Side-chain substitutions in a nanobody against a Natronococcus DUF7344 protein

The target is a DUF7344 domain-containing protein from an unclassified Natronococcus, with the sequence: MSRTDTDVPFAALAHRRRRAVLACVVQHHVVTLADLADELAVQEHGATIDGVPADAVRELYLDLYHNHVPTLADADLVVYDQDQDLVTITPAGTAAYTYLEEEVYEFSGRNSRPPQDCLDEGSC

The starting binder is a nanobody of 120 residues: QVQLQESGGGLVQPGGSLRLSCAASGSTLRLLAMGWYRQDPGKGRELVALITTSGPATYAGSVKGRFTISRDNAKNTVYLEMSSLKPEDTAVYYCNAYYLTSRGRTLSFWGQGTQVTVSS

Structure prediction before any mutation:
Amino acid sequence: MSRTDTDVPFAALAHRRRRAVLACVVQHHVVTLADLADELAVQEHGATIDGVPADAVRELYLDLYHNHVPTLADADLVVYDQDQDLVTITPAGTAAYTYLEEEVYEFSGRNSRPPQDCLDEGSC
Amino acid sequence: QVQLQESGGGLVQPGGSLRLSCAASGSTLRLLAMGWYRQDPGKGRELVALITTSGPATYAGSVKGRFTISRDNAKNTVYLEMSSLKPEDTAVYYCNAYYLTSRGRTLSFWGQGTQVTVSS
């Protein structure tokens, strides 16, 4: 497998938690690592944050801190500000996430609604 | 209430320069980051530049080397110095500010936008 000029960093996105982190950062642009841990814990447990054990959130935080956030940052998909414990968006991260969304959407192939091309909708 | 006061937009010829500023006020929450986004008619907002209060800055690839984001910590103010402006830079530019809540989450607020037009 080889990279091209438009390559998504394949290895950086080969892990479910890294894709979830990227989705969260693309949505919010600036998040604390604590926010990311909470958000992923909610997703993984299918519960509100009050229903997730504190130890599970802490283990997730440590996994993100030691493994996933560094991996994403090395690939320039996010920026990690260690002083404030912040994870912030990059243009490369946005592009990589858009590519992932396009593959999922096209694979589902199920949007049969006629386009709403009204000039005042869909960012018209 | 958070208030973001933007200024510095306008009409400029290609190759020209502008300096945008945005001052954030009205919150007791800790300011984490500020940034500039731009929006063409009929499109979503795109990140132009973002800077955190402790230093890292990020730029869109299309503006690297031409735009510089900076901040004045004492005034909670961010600046965007735009040089070598191109017609493609024409857009409404929005200031965005990010604050830390007591639960460690972020809140963000948007300015009203300022028009930048690069045209002969």

The site centers on the target's strand residues V30 to T32, V79 to D81, L86 and T88. Around them lie H29, Q84 and T90 in loops, and D35, E39 and P91 in helices. Numbering runs sequentially along each chain and follows no antibody scheme. All structures here are predicted, and every binding outcome is computed from them rather than measured. Each mutant is made from, and compared with, the best design so far, which we call the working design.

We begin with L to E at position 50, in the binder's CDR2, where the leucine rests against target V30 and T88. Introducing this substitution sharply lowers the predicted affinity. The mutant cannot be placed reliably on the target, so there are no new contacts to inspect. A likely reason is that glutamate brings a charge against a largely nonpolar patch, where nothing repays the cost of shedding its water. L50 stays.

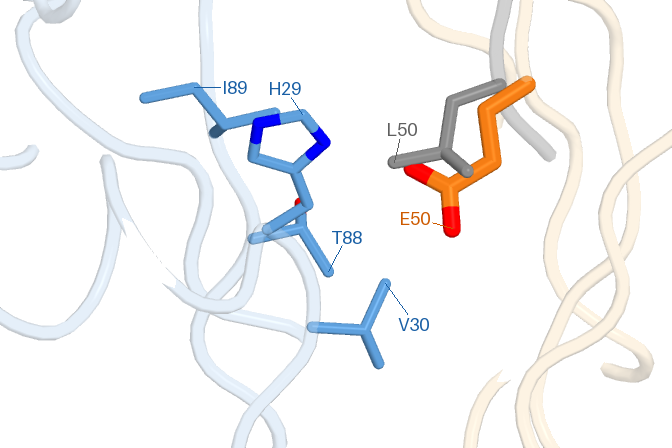
L to E at binder position 50, overlaid on the earlier pose near target V30 and T88, with the old side chain gray, the new one orange and target residues blue. The close-ups each come from a single predicted structure, whose polar contacts are dashed; the text counts only contacts that most of the models share.

Consider T to I at position 106, in CDR3. The threonine hydrogen bonds to the backbone of target V30 and lies against V30 and V31. This mutant is predicted to be a far weaker binder than the working design, and its binding geometry is uncertain. Isoleucine is branched like threonine but is larger and has no hydroxyl, so either the lost bond or the added bulk could be responsible.

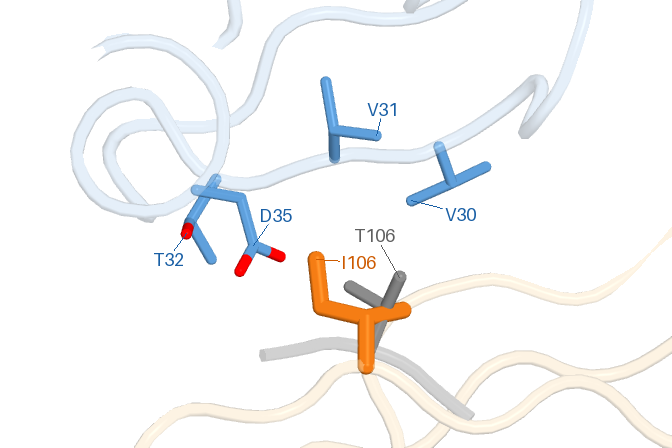
T to I at binder position 106, overlaid on the earlier pose, with target V30, V31, T32 and D35.

Also in CDR3 is Y to T at position 98, where the tyrosine sits against target H29 and V30. Next to the working design, the mutant is expected to bind much worse. No dependable arrangement of the complex emerges. Threonine is probably too short to cover the surface that the aromatic ring covers, and Y98 is retained.

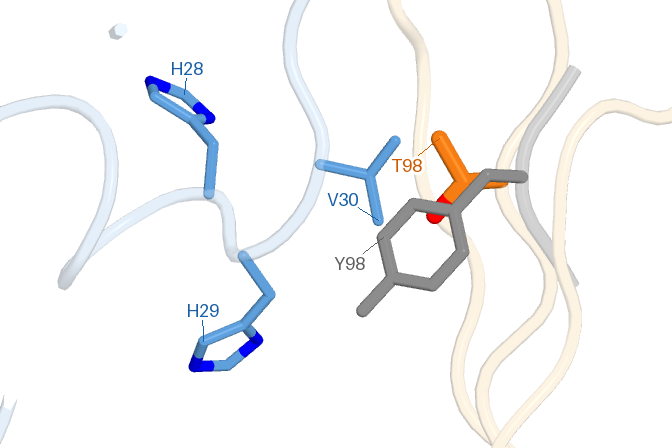
Y to T at binder position 98, with target H28, H29 and V30.

In CDR2, T to I at position 53 replaces a threonine that hydrogen bonds to target Q84. The modelled complex is tighter than that of the working design, so this mutant takes its place. The isoleucine only grazes Q84. Elsewhere, binder Y98 gains a hydrogen bond to target H29, while binder S54 and T106 lose their packing against target Q84 and V31, respectively. A small resettling of the interface may help, but the contacts do not clearly explain the gain.

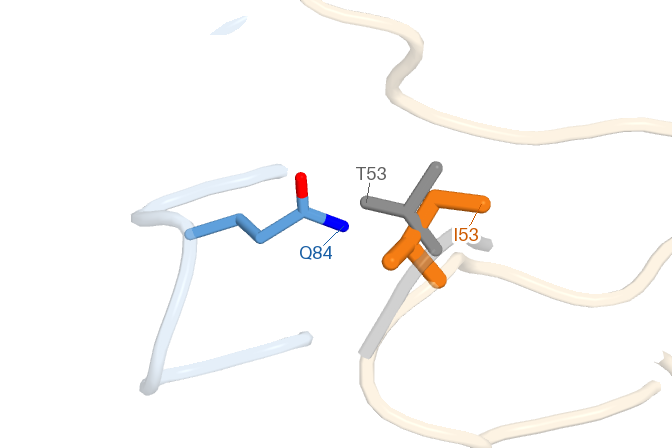
T to I at binder position 53, beside target Q84.

Now take L to I at position 100, a CDR3 residue in marginal contact with target T32. The computed affinity is far lower than that of the working design. Isoleucine touches T32 just as lightly, but the salt bridge from binder R105 to target D35 disappears. One possibility is that branching next to the backbone alters the shape of CDR3. The leucine is kept.

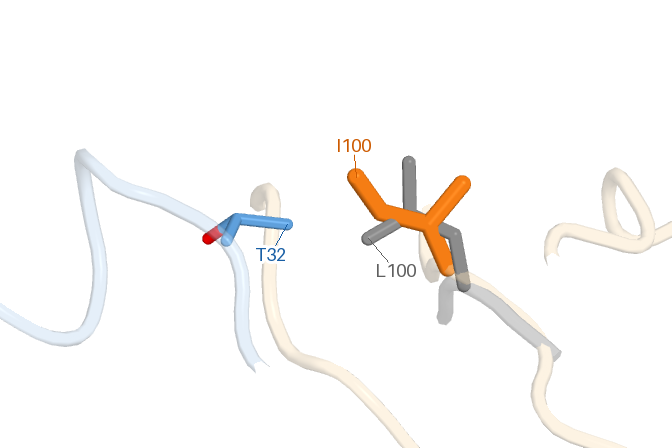
L to I at binder position 100, beside target T32.

L to Q at position 100 exchanges the same leucine, with its slight contact to target T32, for a polar residue. The substitution greatly reduces the predicted affinity. Glutamine brushes target T32 and Q84, and the backbone of binder G104 picks up a hydrogen bond to T32, but binder Y98 loses its bond to target H29. Since contacts change at other CDR3 positions, the leucine may matter mainly for how it supports the loop.

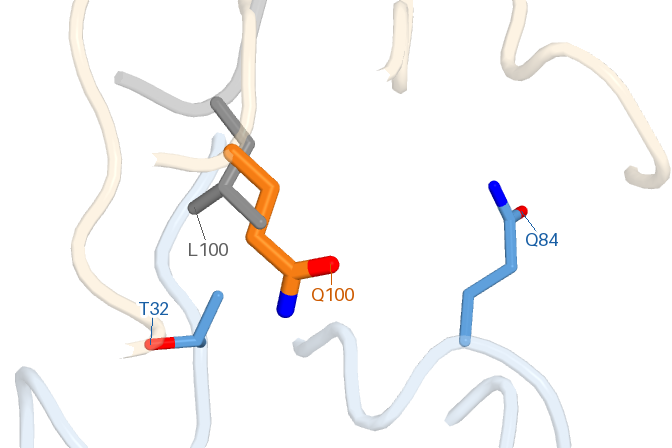
L to Q at binder position 100, with target T32 and Q84.

T to I at position 106 comes up again, now with I53 present. Here the threonine lies against target V30 and bonds to its backbone. As a variant of the working design, the mutant is a much weaker binder in the prediction. Once more it finds no well-defined position on the target, which suggests that the change in CDR2 does not relax the requirement at 106.

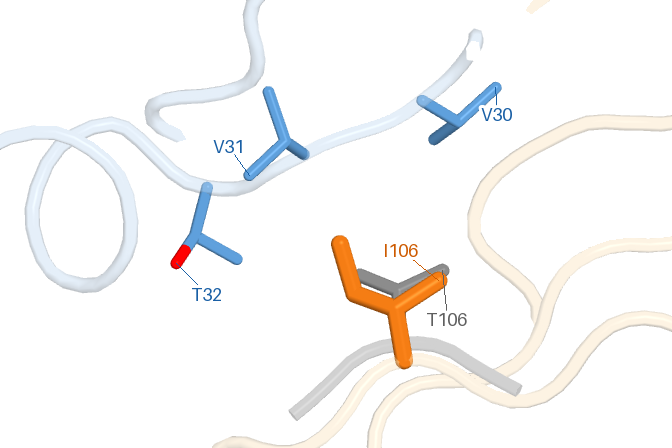
T to I at binder position 106, superimposed on the earlier pose, with target V30, V31 and T32.

Back in CDR2, P to L at position 56 changes a proline that contacts target D81. Compared with the working design, this mutant is predicted to bind better. Leucine keeps the contact with D81 and also reaches target V79, so the gain plausibly comes from a longer nonpolar side chain covering more hydrophobic surface. Removing proline may also free the backbone. The working design now carries both I53 and L56.

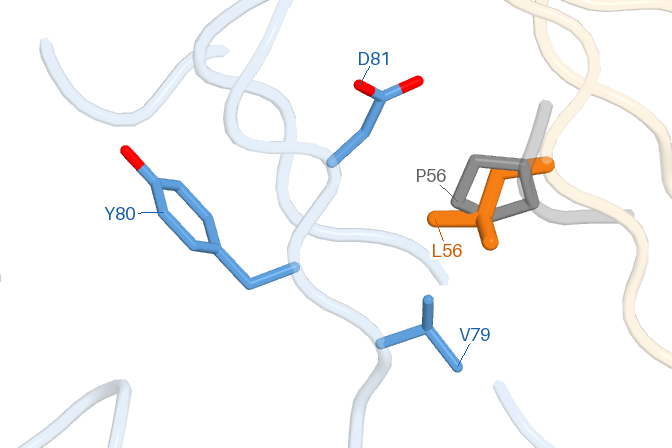
P to L at binder position 56, with target V79, Y80 and D81.

T to V at position 106 preserves the shape of the threonine that sits against target V30 and bonds to its backbone, but swaps the hydroxyl for a methyl group. The modelled complex is less tight than that of the working design. Valine still meets V30 but makes no hydrogen bond, and binder L32 and A33 lose their contacts with that same target residue. Because size hardly changes, this comparison points to the hydroxyl itself as useful. T106 stays.

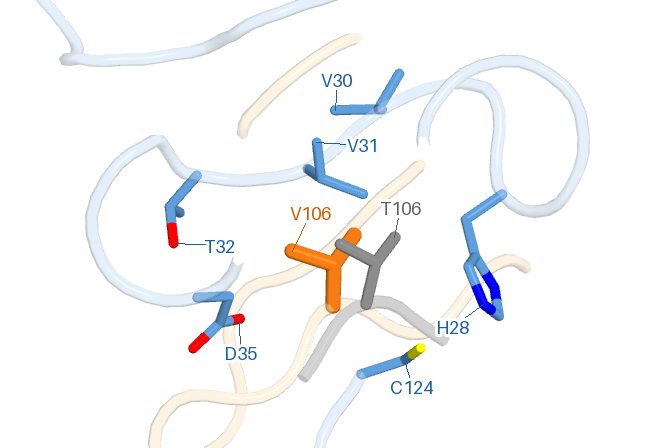
T to V at binder position 106, with target residues including V30, V31, T32 and D35.

I to T at position 53 restores the starting residue, replacing an isoleucine that now rests against target Q84. The predicted affinity is about the same as that of the working design, which keeps I53. Threonine recovers its hydrogen bond to Q84. With L56 present, packing and hydrogen bonding seem to serve about equally here, a reminder that the benefit of a substitution can depend on the surrounding sequence.

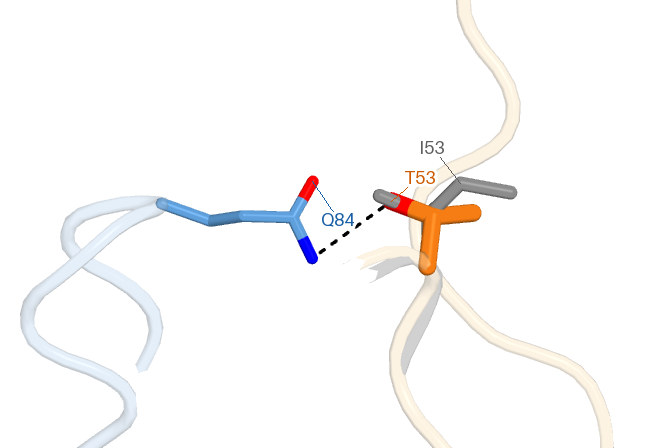
I to T at binder position 53, beside target Q84.

Next is T to L at position 106, again replacing the threonine that touches target V30 and bonds to its backbone. Introducing leucine lowers the computed affinity by a wide margin, and no reliable bound arrangement results. Valine, isoleucine and leucine all lack the hydroxyl, and the two larger residues suffer most. We can infer that both polarity and size matter at this position.

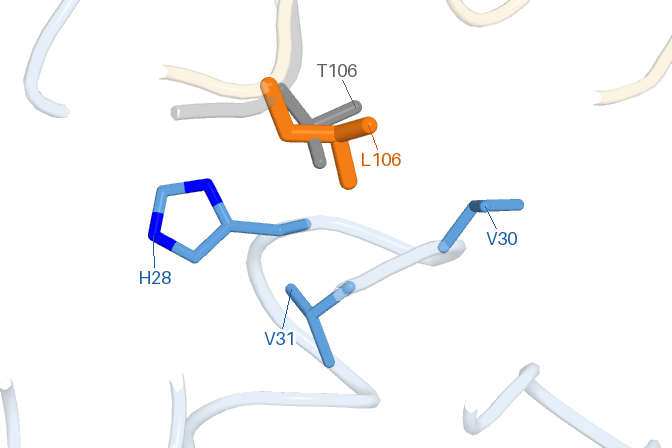
T to L at binder position 106, overlaid on the earlier pose, with target H28, V30 and V31.

In the binder's CDR1, R to N at position 30 removes an arginine that only skims target Q84. The mutant is expected to be about as effective a binder as the working design. Asparagine makes no persistent contact with the target, although Q84 gains hydrogen bonds to binder T52 and to the backbone of binder I53 and S54. Extra hydrogen bonds need not bring a net gain, perhaps because they replace bonds to water. R30 is retained.

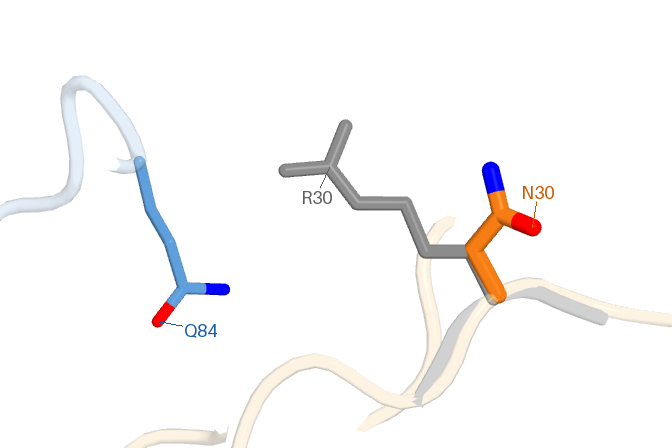
R to N at binder position 30, near target Q84.

S to N at position 108 alters a CDR3 serine that has no lasting contact with the target. Next to the working design, the mutant is predicted to bind worse. Asparagine has no lasting contact either, but the binder shifts on the target. Binder L32 and L47 lose their packing against target V30 and P91, respectively, and binder Y98 loses its hydrogen bond to target H29. The effect looks indirect, possibly passing through the conformation of CDR3.

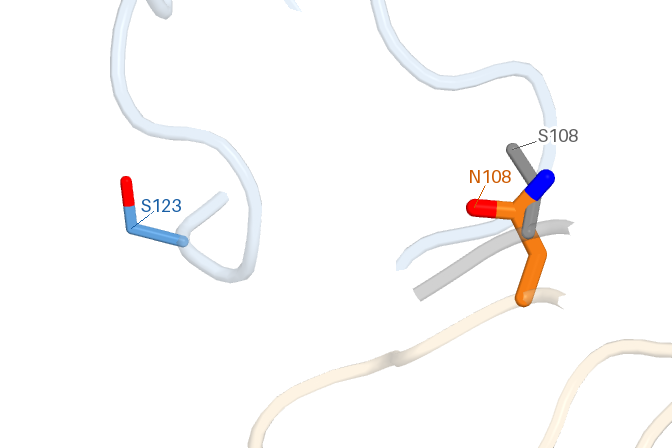
S to N at binder position 108, with target S123.

R to K at position 105 changes the CDR3 residue that forms salt bridges with target D35 and E39. The modelled complex is about as tight as that of the working design. Lysine pairs with the same acidic residues and also lies against D35, so either positive side chain appears to suit this patch. The working design keeps R105.

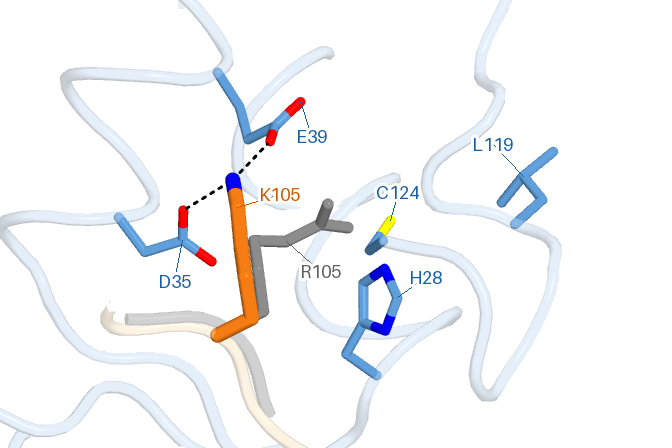
R to K at binder position 105, with target residues including H28, D35 and E39.

L to T at position 32 falls in CDR1. This binder leucine nestles against target V30 and L86, and its backbone hydrogen bonds to target Q84. The mutant's computed affinity is lower than that of the working design. Threonine scarcely reaches V30 and L86, the backbone bond is gone, and binder A33 also loses its contact with V30. Binder L100 settles against target T32, but this apparently cannot make up for the lost hydrophobic packing.

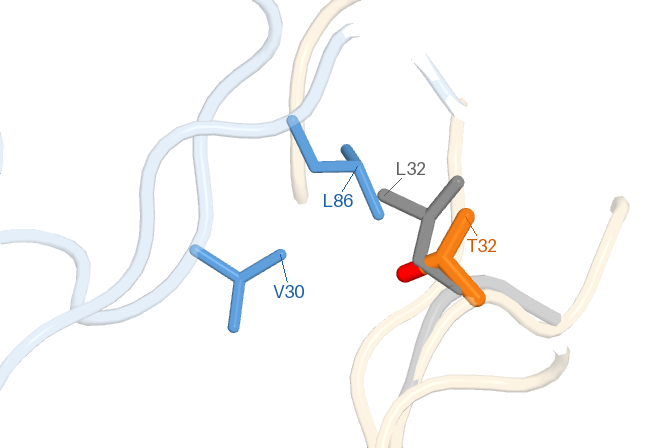
L to T at binder position 32, with target V30 and L86.

L to R at position 100 puts a long, charged side chain in place of the leucine that grazes target T32. The substitution strongly lowers the predicted affinity. Arginine hydrogen bonds to the backbone of target Q84, the binder shifts, and its T106 forms new bonds to target D35. Meanwhile binder L32 and L47 come away from target V30 and P91, and binder Y98 loses its bond to target H29. Three chemically different replacements have now fared poorly, consistent with leucine helping to hold CDR3 in shape.

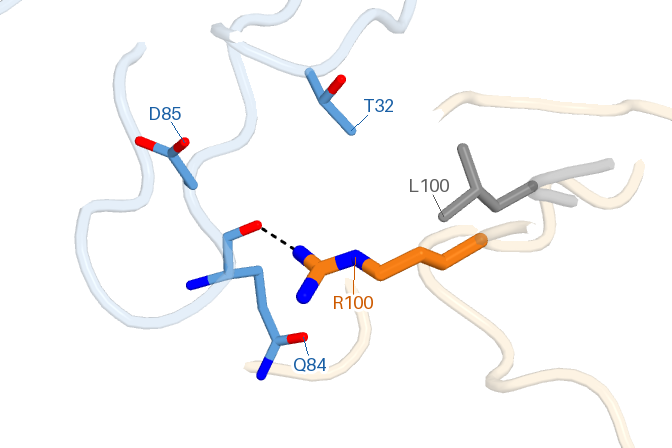
L to R at binder position 100, with target T32, Q84 and D85.

Y to D at position 98 replaces a tyrosine that now both hydrogen bonds to target H29 and covers H29 and V30. This mutant is predicted to be a far weaker binder than the working design, with no trustworthy placement on the target. As with threonine at this position, loss of the large ring is the likely cause, and a negative charge beside V30 may add to the cost.

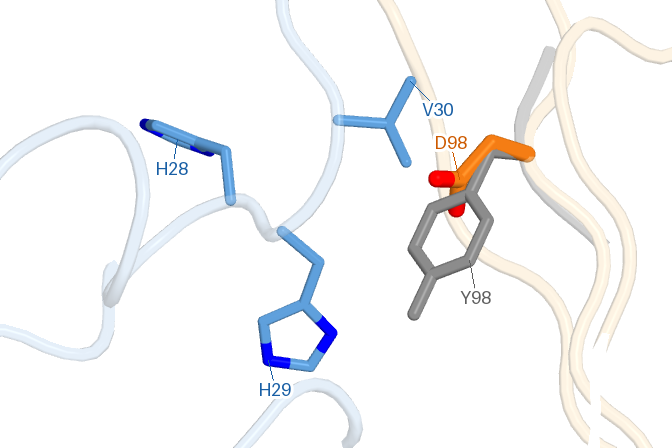
Y to D at binder position 98, overlaid on the earlier pose, with target H28, H29 and V30.

R to Y at position 105 trades the arginine paired with target D35 and E39 for a neutral aromatic residue. Next to the working design, the mutant is expected to bind about equally well. Tyrosine makes only glancing contact with D35, and the salt bridges are gone. They may therefore contribute little, as is common for charge pairs exposed to water, which also makes the lost bridge an unlikely sole explanation for the I100 mutant. R105 remains.

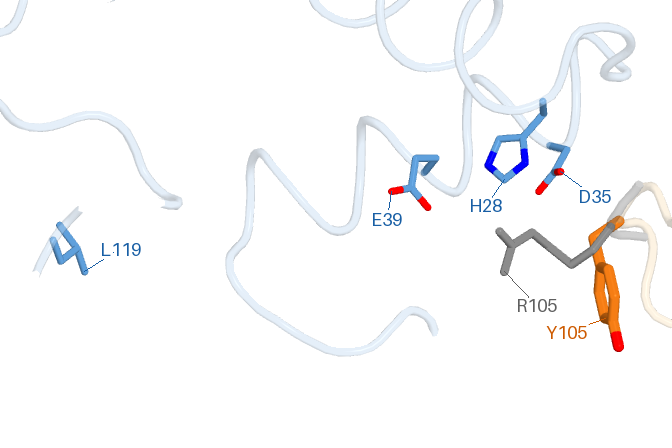
R to Y at binder position 105, with target H28, D35, E39 and L119.

The best design overall carries T to I at position 53 and P to L at position 56, and is predicted to bind far better than the starting nanobody. Its sequence is: QVQLQESGGGLVQPGGSLRLSCAASGSTLRLLAMGWYRQDPGKGRELVALITISGLATYAGSVKGRFTISRDNAKNTVYLEMSSLKPEDTAVYYCNAYYLTSRGRTLSFWGQGTQVTVSS

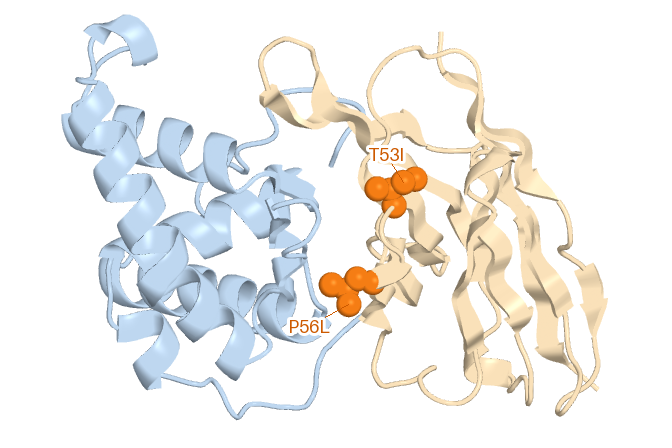
The whole final complex, with the target pale blue, the binder pale orange and the substituted side chains I53 and L56 as orange spheres.

The predictions favor a binder that surrounds target H29 and V30 and the neighboring strand surface. That calls for hydrophobic leucines at binder positions 32 and 50, a large ring such as tyrosine at 98, and a small, hydroxyl-bearing threonine at 106 to bond with the target backbone. Binder A33, Y37 and W110 add to this patch, T52 and S54 hydrogen bond to target D81, and L47 and T58 meet target P91 and T90, although none of these positions is tested by substitution.

In CDR2, the predictions favor leucine at 56, where it reaches target V79, and once it is present either isoleucine or threonine serves at 53. Binder position 30 accepts asparagine as well as arginine, and 105 accepts arginine, lysine or tyrosine. The changes to avoid are a negative charge at 50, short polar residues at 32 or 98, and nonpolar residues at 106, especially bulky ones. The predictions also favor keeping L100 and S108, which hardly meet the target but seem to support the residues that do.